The target is ADP-ribosylation factor-like protein 14, a small GTPase of therian mammals. The site centres on a helix near its C-terminus, with neighbouring strands and loops and part of a helix near the N-terminus. All structures and binding outcomes described here are computed rather than measured.

Target sequence: MGSLGSKNPQTKQAQVLLLGLDSAGKSTLLYKLKLAKDITTIPTIGFNVEMIELERNLSLTVWDVGGQEKMRTVWGCYCENTDGLVYVVDSTDKQRLEESQRQFEHILKNEHIKNVPVVLLANKQDMPGALTAEDITRMFKVKKLCSDRNWYVQPCCALTGEGLAQGFRKLTGFVKSHMKSRGDTLAFFKQN

Starting antibody Fv: VH: QVQLQQSGAELARPGASVKLSCKASGYTFTSYDISWVKQRTGQGLEWIGENDPSHRLTYHNEKFRGKATLTADKSSSTAYVQLSSLTSEDSAVYFCARFGSYPSNGYWGQGTLVTVSA VL: DVLMTQTPLSLPVSLGDQASISCRSSQSFLDILLLPSLEWYLQKPGQSPKLLIYKASNRASGVPDRFSGSGSGTDFTLKISRVEAEDLGVYYCFQTGLLTFTFGGGTKLEIK

Predicted starting complex, target first:
């Protein structure tokens, strides 16, 4: 009798956190992901976890960690084995950009996020007055805060989908490289 | 004006290697990936792969793994493809291109002819 | 692993005719947002390909409105409502929805 994961040796399981303020477009992205792919909802205490098969040989587990900043001391176990971080920013919401930056910086200080590759989605680029990806990079101190990892700031519009495929493709490549450098290959996911 | 200027034609012998260049201008080089595309005379287009000039990240068509090595030099805004162990099957025009970026675009170099003959 | 099959391989027309070119993929390549990342290119002899259509149905800048793209899932179509001499050449479909990209085999549009 085969092992639990022996039937799927080409399937790689990566764990990705999807973060950002609710108004930044995260809900629009999650809605589209739920419509597009086979999704397995995993019940957890206090959080939604979605497993999304992006391609035949690659699956993503996405944690919706909304605006629960007050609960971060209990999130450490959800950060374990995180292989990638996607952070969604509303490029037009200057009023909330400082709050969004604080959340971003706080997440990066988690020991389980160390060296984890990051893609910032600079969302709502279709709107007048949107800050550029370079502006967001500077404002979020990405070069400094992410100096230990691969990172990319992707201009996008979640409503139309422009830029999102490119951003996730970057993330996927970074995650594969990150897992390889740790020696974390299919063994973790196959043995689970 | 986005421009991708490719190096000149190459004539090579079987078993040799050749390195083709693609110099980018009119945009921030490190913000966009560069793809390479092969076209044999009278035949269709084949995507070889794509290289991220900032992150040493390369996406490969598996047919070309081991044949084509994609690199970039940020300081000169130049992308490269090195073709190894050349055979007559490698005789083709090779294009560099920038695909699928936001904002959407499809910019191509003028192509570089590689001829492999004894 | 994706195969992009174009039909027909050759399409002879008279000027002013409507032309229709098909592109079928061996599997879906919708991006994570259900958007088809399918492009259409025209290549004239001795030239680099030029983008006509992106995301299956959007015309690139400067492309005449006689060109239209449609389709979803695995089946896509490029239509030219009234063929002009400048439209002659080889048309390629191209998917960018997966980690690796794939061209179709090409369709030569030529005068009868």
């Amino acid at each position: 009798m085969g092992s639990l994961g022996s039937k799927n040796p080409q399937t790689k399981q990566a764990q990705v956190l999807l973060l950002g303020l609710d108004s930044a477009g995260k809900s629009t992205l999650l809605y589209k992901l739920k419509l597009a792919k086979d999704i397995t909802t995993i019940p957890t205490i206090g959080f939604n976890v979605e497993m999304i098969e992006l391609e035949r040989n690659l699956s993503l587990t996405v944690w919706d960690v909304g605006g629960q900043e007050k609960m971060r001391t209990v999130w450490g176990c959800y950060c374990e084995n995180t292989d990638g971080l996607v952070y969604v920013v509303d490029s037009t919401d200057k009023q909330r950009l400082e709050e969004s930056q604080r959340q971003f910086e706080h997440i990066l200080k988690n020991e389980h996020i160390k060296n984890v590759p990051v893609v910032l989605l600079a969302n709502k680029q279709d709107m007048p007055g949107a800050l550029t990806a370079e502006d967001i990079t500077r404002m979020f101190k990405v070069k400094k805060l992410c100096s230990d990892r691969n990172w990319y700031v992707q201009p996008c519009c979640a409503l139309t989908g422009e830029g999102l495929a490119q951003g996730f493709r970057k993330l996927t490549g970074f995650v594969k490289s990150h897992m390889k450098s740790r020696g974390d290959t299919l063994a973790f996911f196959k043995q689970n | 004006q986005v421009q991708l200027q490719q190096s000149g034609a190459e004539l090579a012998r079987p078993g040799a290697s050749v390195k083709l260049s693609c110099k980018a201008s009119g945009y921030t080089f490190t913000s966009y990936d560069i793809s390479w595309v092969k076209q044999r005379t009278g035949q269709g287009l084949e995507w070889i792969g794509e290289n991220d000039p900032s992150h040493r990240l390369t996406y490969h068509n598996e047919k070309f793994r081991g044949k084509a090595t994609l690199t970039a030099d940020k300081s000169s805004s130049t992308a490269y493809v090195q073709l190894s162990s050349l055979t007559s099957e490698d005789s083709a025009v090779y294009f560099c291109a920038r695909f699928g970026s936001y904002p959407s675009n499809g910019y191509w170099g003028q192509g570089t002819l590689v001829t492999v003959s004894a | 692993d994706v195969l992009m099959t174009q039909t027909p391989l050759s399409l002879p027309v008279s000027l002013g005719d409507q032309a229709s070119i098909s592109c079928r993929s061996s599997q879906s390549f919708l991006d994570i947002l259900l958007l088809p990342s399918l492009e259409w290119y025209l290549q004239k002899p001795g030239q680099s390909p030029k983008l006509l259509i992106y995301k299956a149905s959007n015309r690139a800048s400067g492309v005449p409105d006689r060109f239209s793209g449609s389709g979803s899932g695995t089946d896509f179509t490029l239509k030219i409502s009234r063929v002009e001499a400048e439209d002659l050449g080889v048309y390629y479909c191209f998917q960018t929805g997966l980690l690796t990209f794939t061209f179709g085999g090409g369709t030569k549009l030529e005068i009868k």

Numbering is sequential along each chain and follows no antibody scheme. Binder residues carry VH or VL, and residues without a chain label belong to the target. Each variant is built on, and compared with, the best design so far, called the template.

VH p.Tyr59Ser with VL p.Tyr54Leu is worth a look, because it is predicted to impair binding. In the template, VH Tyr59 in CDR-H2 lies against Arg169 and hydrogen-bonds to its backbone, while framework residue VL Tyr54 only grazes Glu162. The variant cannot be placed reliably on the target. Serine is probably too short to replace the ring's contacts, though the two substitutions are not separated. The template stays.

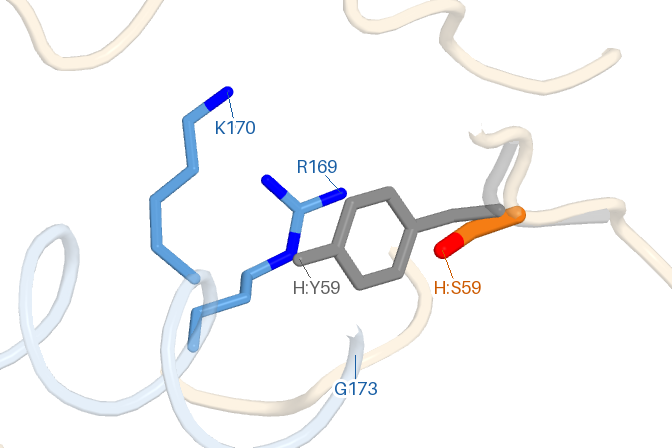
VH p.Tyr59Ser is overlaid on the template pose near Arg169, Lys170 and Gly173, with the old side chain gray, the new one orange and target residues blue. These views use one predicted model apiece and draw its polar contacts as dashes; the discussion ignores those that don't recur across predictions.

The VH p.Asp33Lys substitution compromises predicted affinity. VH Asp33 in CDR-H1 forms a salt bridge with Lys170, which also pairs with VH Asp52. No dependable pose emerges for the variant, plausibly because reversing the charge turns attraction into repulsion. The aspartate is kept.

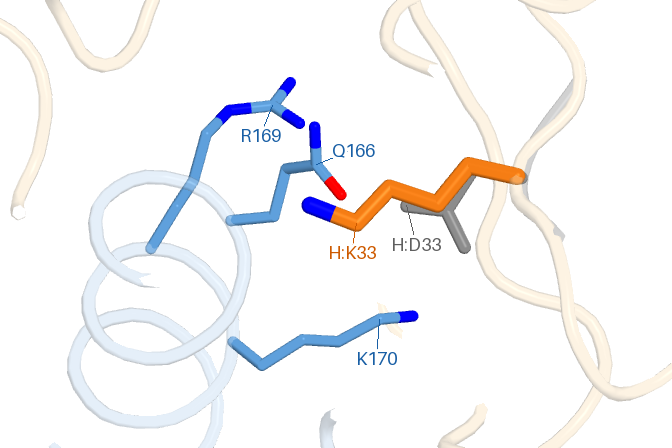
VH p.Asp33Lys is overlaid on the template pose beside Gln166, Arg169 and Lys170.

Against the template, VL p.Leu99Glu is predicted to win on binding. The CDR-L3 leucine rests against Glu55, Arg169 and Thr172, with backbone hydrogen bonds to the first two. Glutamate keeps the bond to Arg169 and adds a salt bridge to Lys176, which seems to outweigh the lost contacts. Elsewhere, VH Tyr102 gains contacts with Asp126 and Cys157, and VL Leu33 with target Leu33. This variant becomes the template.

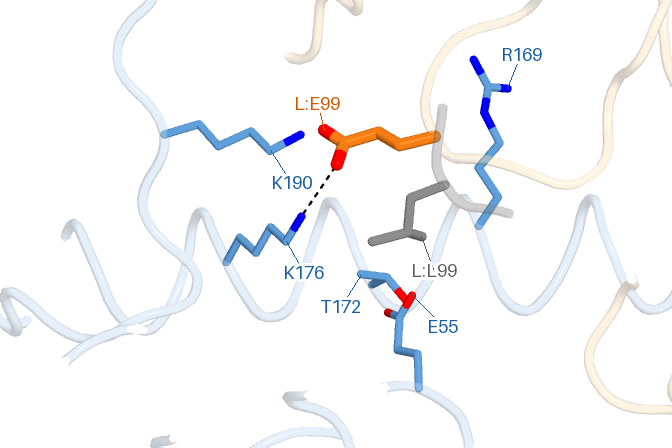
VL p.Leu99Glu is shown with Glu55, Arg169, Thr172 and Lys176.

The combination of VH p.His55Asn, VH p.Ser104Glu and VL p.Ile32Pro merits a look, because it weakens modelled binding. VH His55 touches Asn150 and Phe174 and hydrogen-bonds to the Trp151 backbone, VH Ser104 brushes Glu162, and VL Ile32 meets target Leu33, Leu54 and Phe168. The variant has no reliable pose. A new acid near Glu162 or a proline in CDR-L1 could be responsible, but neither is isolated. The template is unchanged.

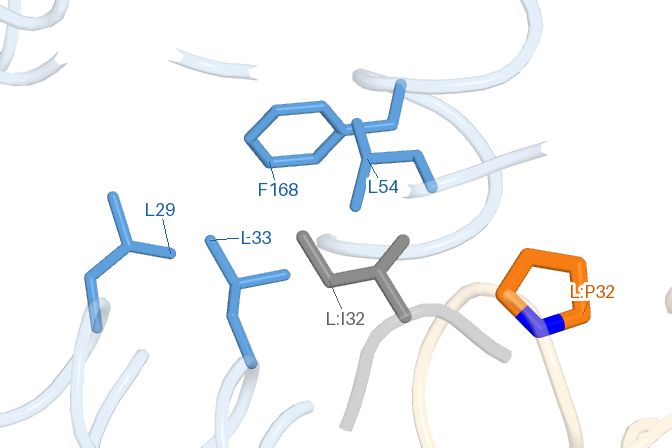
VL p.Ile32Pro is shown with target Leu29, Leu33, Leu54 and Phe168.

Together, VH p.Glu50Lys and VH p.Tyr102Leu severely compromise predicted affinity. VH Glu50 forms a salt bridge with Arg169. VH Tyr102 in CDR-H3 lies against Gln125, Pro155, Cys156, Cys157 and Glu162 and hydrogen-bonds to the Asp126 backbone. The new contacts are uncertain, but placing lysine opposite arginine and removing a broad ring may both be costly. Neither substitution is kept.

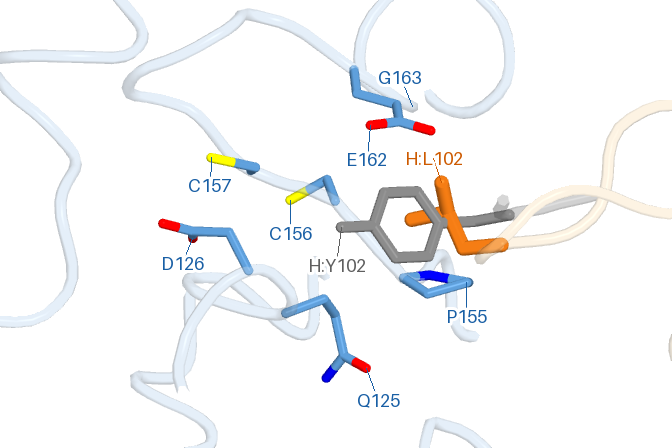
VH p.Tyr102Leu is shown among Gln125, Asp126, Pro155, Cys156, Cys157 and Glu162.

Against the template, VH p.Asp33Pro with VH p.Ser101Ala is expected to lose heavily on binding. Proline removes the charge that pairs with Lys170 and may distort CDR-H1. VH Ser101 bonds to Gln166 through its backbone, which alanine could in principle still do. Suspicion therefore falls on the proline, though no trustworthy pose confirms this. Both are dropped.

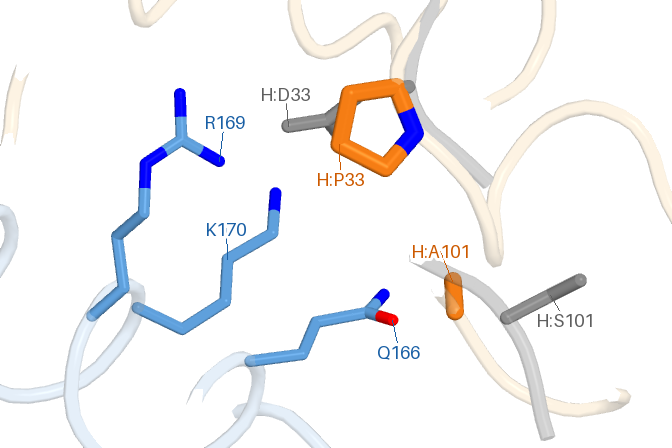
VH p.Asp33Pro and VH p.Ser101Ala are overlaid on the template pose near Gln166, Arg169 and Lys170.

The set of VH p.Ser31Tyr, VH p.Asp33Met and VH p.Tyr102Lys deserves a look, because it greatly impairs computed binding. In the template, these positions supply a backbone hydrogen bond to Tyr152, a salt bridge to Lys170 and the ring beside Pro155. The variant finds no convincing pose and is set aside. Lysine, proline and methionine in place of VH Asp33 all accompany losses, suggesting that its negative charge matters.

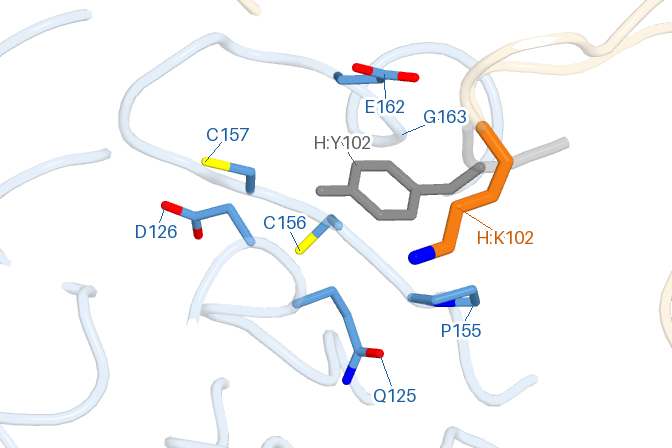
VH p.Tyr102Lys is overlaid on the template pose among Gln125, Pro155, Cys156 and Glu162.

The VH p.Tyr102Phe and VL p.Leu33Phe substitutions boost predicted affinity. VH Phe102 gives up the Asp126 hydrogen bond and the Cys157 contact, but keeps its other neighbours and adds Gly163. VL Phe33 in CDR-L1 retains target Leu33 and Leu164 and trades Lys32 for Leu29, Ala165 and Phe168. Fuller occupation of this hydrophobic patch is a plausible cause, although the pair is tested only together. VL Lys55 also gains a salt bridge to Glu162, and VL Leu35 a contact with Gly161. Both substitutions enter the template.

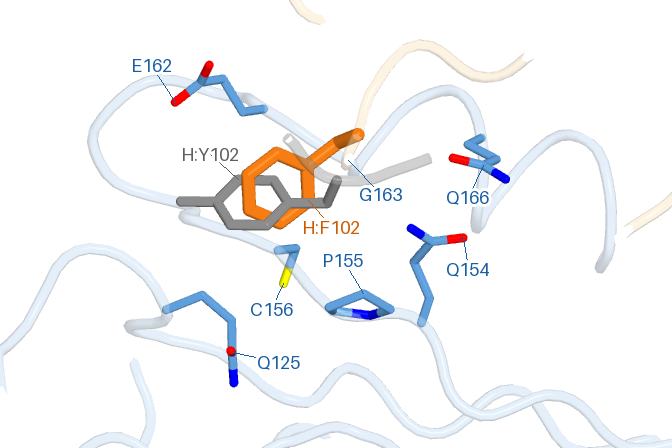
VH p.Tyr102Phe is shown with Gln125, Pro155, Cys156, Glu162 and Gly163.

Against the template, VH p.Tyr59Gly, VH p.Pro103Gly and VL p.Leu34Ala together lose by a wide margin on predicted binding. The original residues respectively hold Arg169, skim Pro155 and touch target Leu35. No reliable pose shows what remains. All three substitutions remove side-chain surface, and the glycines may also loosen their loops. None is carried forward.

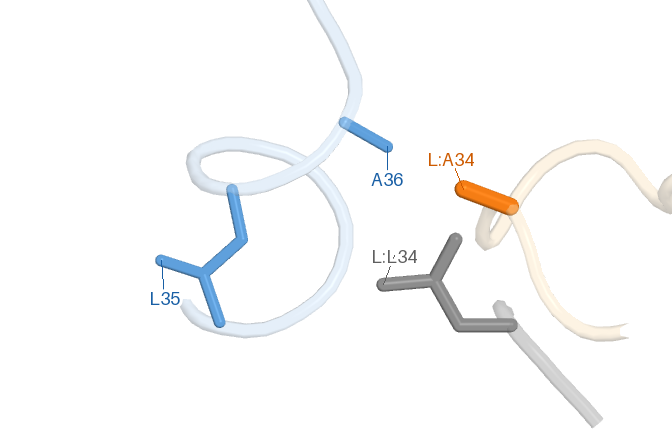
VL p.Leu34Ala is shown beside target Leu35 and Ala36.

The combination of VH p.Ser54Gln, VH p.His55Asn and VL p.Leu35Ile is worth a look, because it greatly improves predicted binding. VH Gln54 reaches Trp151, where serine had no steady contact. VH Asn55 preserves the histidine's contacts with Asn150, Phe174 and the Trp151 backbone, and VL Ile35 still meets Gly161. The added contact may help, but hardly explains so large a gain. All three join the template, and the result suggests that VH Asn55 was not the main problem in its earlier combination.

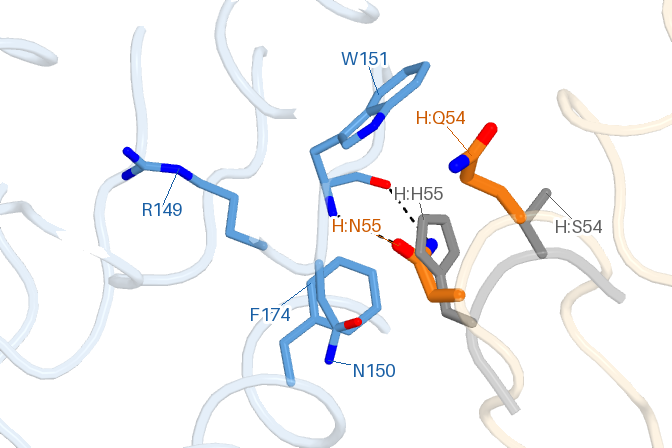
VH p.His55Asn and VH p.Ser54Gln are shown with Arg149, Asn150, Trp151 and Phe174.

The VH p.Thr58Ile and VH p.Phe102Tyr substitutions leave predicted affinity about the same. VH position 58 makes no lasting target contact with either side chain. VH Tyr102 covers nearly the same surface as phenylalanine, lacking only Gly163, so the ring appears to matter more than the hydroxyl. The template stays.

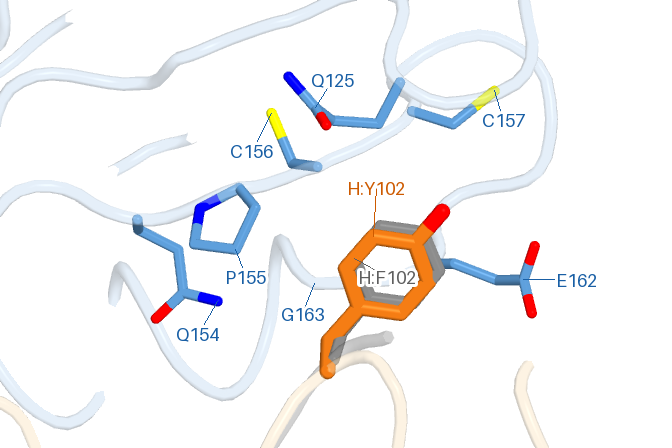
VH p.Phe102Tyr is shown with Gln125, Pro155, Cys156, Glu162 and Gly163.

Against the template, VH p.Gly100Arg with VL p.Ser37Gln wins on modelled binding. VH Gly100 only brushes Gln166, whereas arginine forms a salt bridge with Glu162. VL Gln37 makes a glancing contact with Gln166, where serine had no steady partner. The new charge pair is the likelier explanation, though it is not tested alone. Both are carried forward.

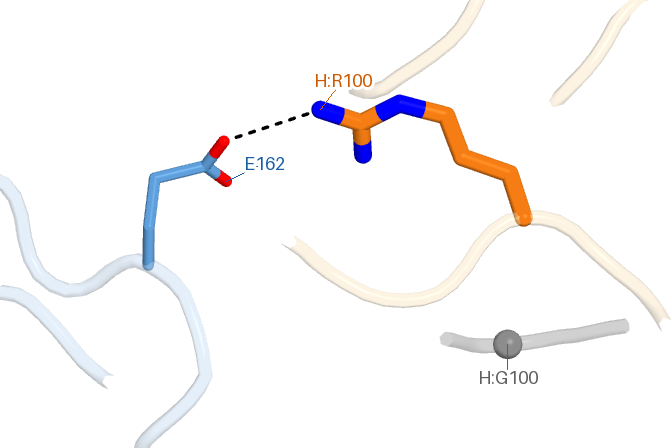
VH p.Gly100Arg is shown beside Glu162, with the previous binder overlaid on the new pose.

VH p.Ser101His merits a look, because it scarcely moves predicted binding. Serine just reaches Gln154, while histidine hydrogen-bonds to Tyr152 and Gln154 and lies against both and Gln166. The backbones of VH Arg100 and VH Phe102 also gain bonds to Gln166. These richer contacts do not explain the tie, though the cost of burying polar groups might offset them. Serine is kept.

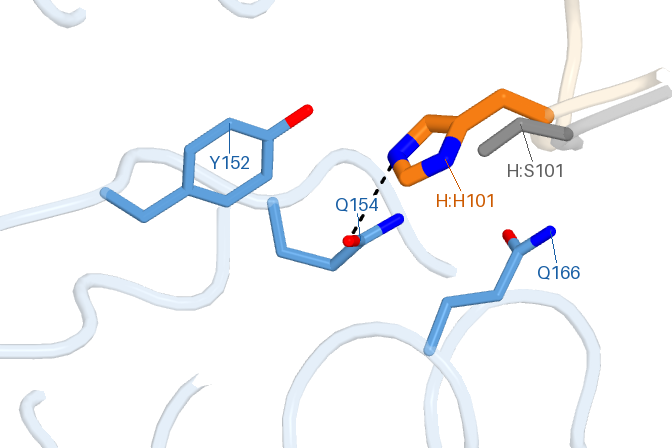
VH p.Ser101His is shown with Tyr152, Gln154 and Gln166.

Together, VH p.Leu57Val, VH p.Phe102Tyr and VL p.Ile32Pro leave computed affinity essentially unchanged. VH Val57 keeps Phe174 but loses Gly173, VL Pro32 keeps Lys37 but loses Phe168, and VH Tyr102 adds Gly163. VH Tyr59 also loses its hydrogen bond to Arg169. Proline is thus tolerated here, which points tentatively to VH p.Ser104Glu in the earlier loss, although the templates differ. None is adopted.

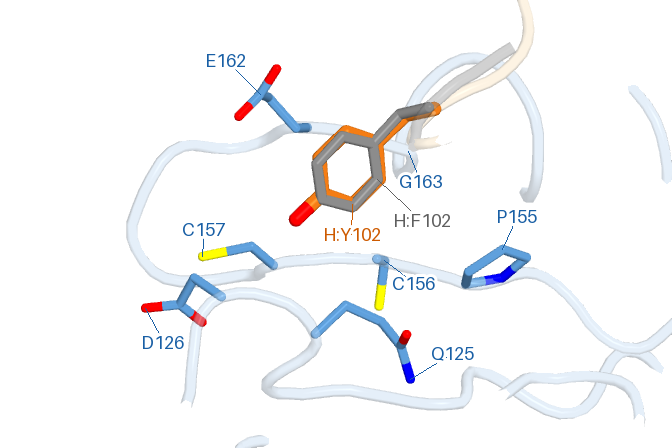
VH p.Phe102Tyr is shown among Gln125, Pro155, Cys156, Cys157, Glu162 and Gly163.

Against the template, VH p.Asn55Leu, VH p.Tyr59Thr and VH p.Pro103Lys together are predicted to lose badly on binding. Leucine lacks the polar group with which VH Asn55 bonds to the Trp151 backbone, threonine lacks the ring that lies against Arg169, and lysine replaces a rigid residue touching Pro155. Without a dependable pose, any of these could be the cause. The template stands.

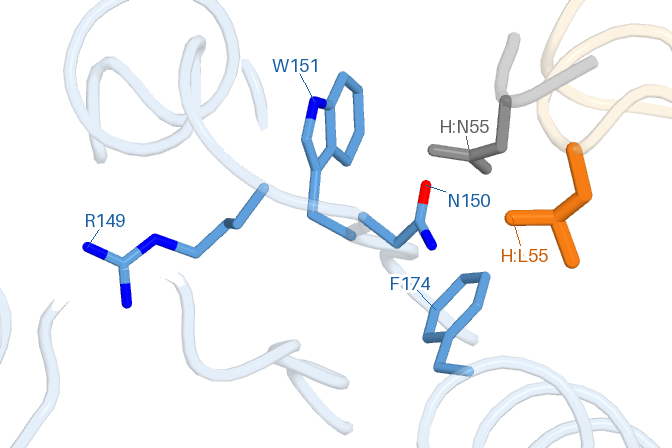
VH p.Asn55Leu is shown with Arg149, Asn150, Trp151 and Phe174.

The best design overall carries p.Ser54Gln, p.His55Asn, p.Gly100Arg and p.Tyr102Phe in VH, and p.Leu33Phe, p.Leu35Ile, p.Ser37Gln and p.Leu99Glu in VL. It is predicted to bind far better than the starting Fv, and its interface is modelled with confidence.

Final sequence: VH: QVQLQQSGAELARPGASVKLSCKASGYTFTSYDISWVKQRTGQGLEWIGENDPQNRLTYHNEKFRGKATLTADKSSSTAYVQLSSLTSEDSAVYFCARFRSFPSNGYWGQGTLVTVSA VL: DVLMTQTPLSLPVSLGDQASISCRSSQSFLDIFLIPQLEWYLQKPGQSPKLLIYKASNRASGVPDRFSGSGSGTDFTLKISRVEAEDLGVYYCFQTGLETFTFGGGTKLEIK

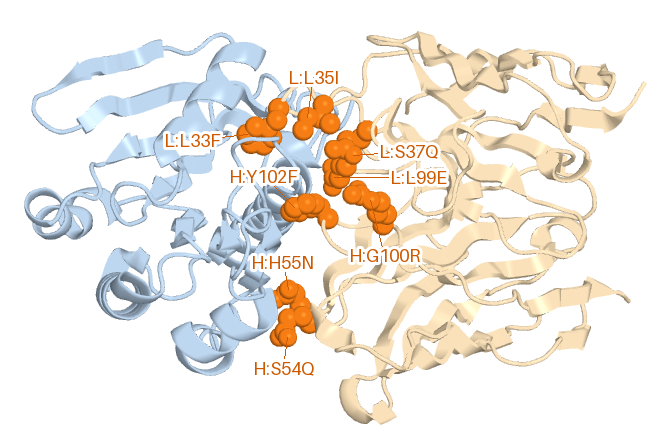
The final complex is shown with the target pale blue, the binder pale orange and the side chains that differ from the start as orange spheres.

The predictions favor a binder that matches this site's charges. Acids face the basic helix: VH Asp33 and VH Asp52 at Lys170, VH Glu50 at Arg169, and VL Glu99 at Lys176, despite the nearby Glu55. VH Arg100 and VL Lys55 supply positive charge opposite Glu162. Aromatic rings are favored at VH 59 against Arg169, at VH 102 beside Pro155, where phenylalanine and tyrosine both serve, and at VL 33 in the patch around Leu164 and Phe168. Near Trp151, the preferred combination is glutamine at VH 54 and a hydrogen-bonding side chain such as asparagine at VH 55.

The predictions argue against reversing the charge of VH Asp33. On the less direct evidence of combined substitutions, they also discourage a base at VH 50, small residues at VH 59, non-aromatic residues at VH 102 and an added acid near Glu162. Extra contacts alone, as with VH His101, do not ensure better predicted binding.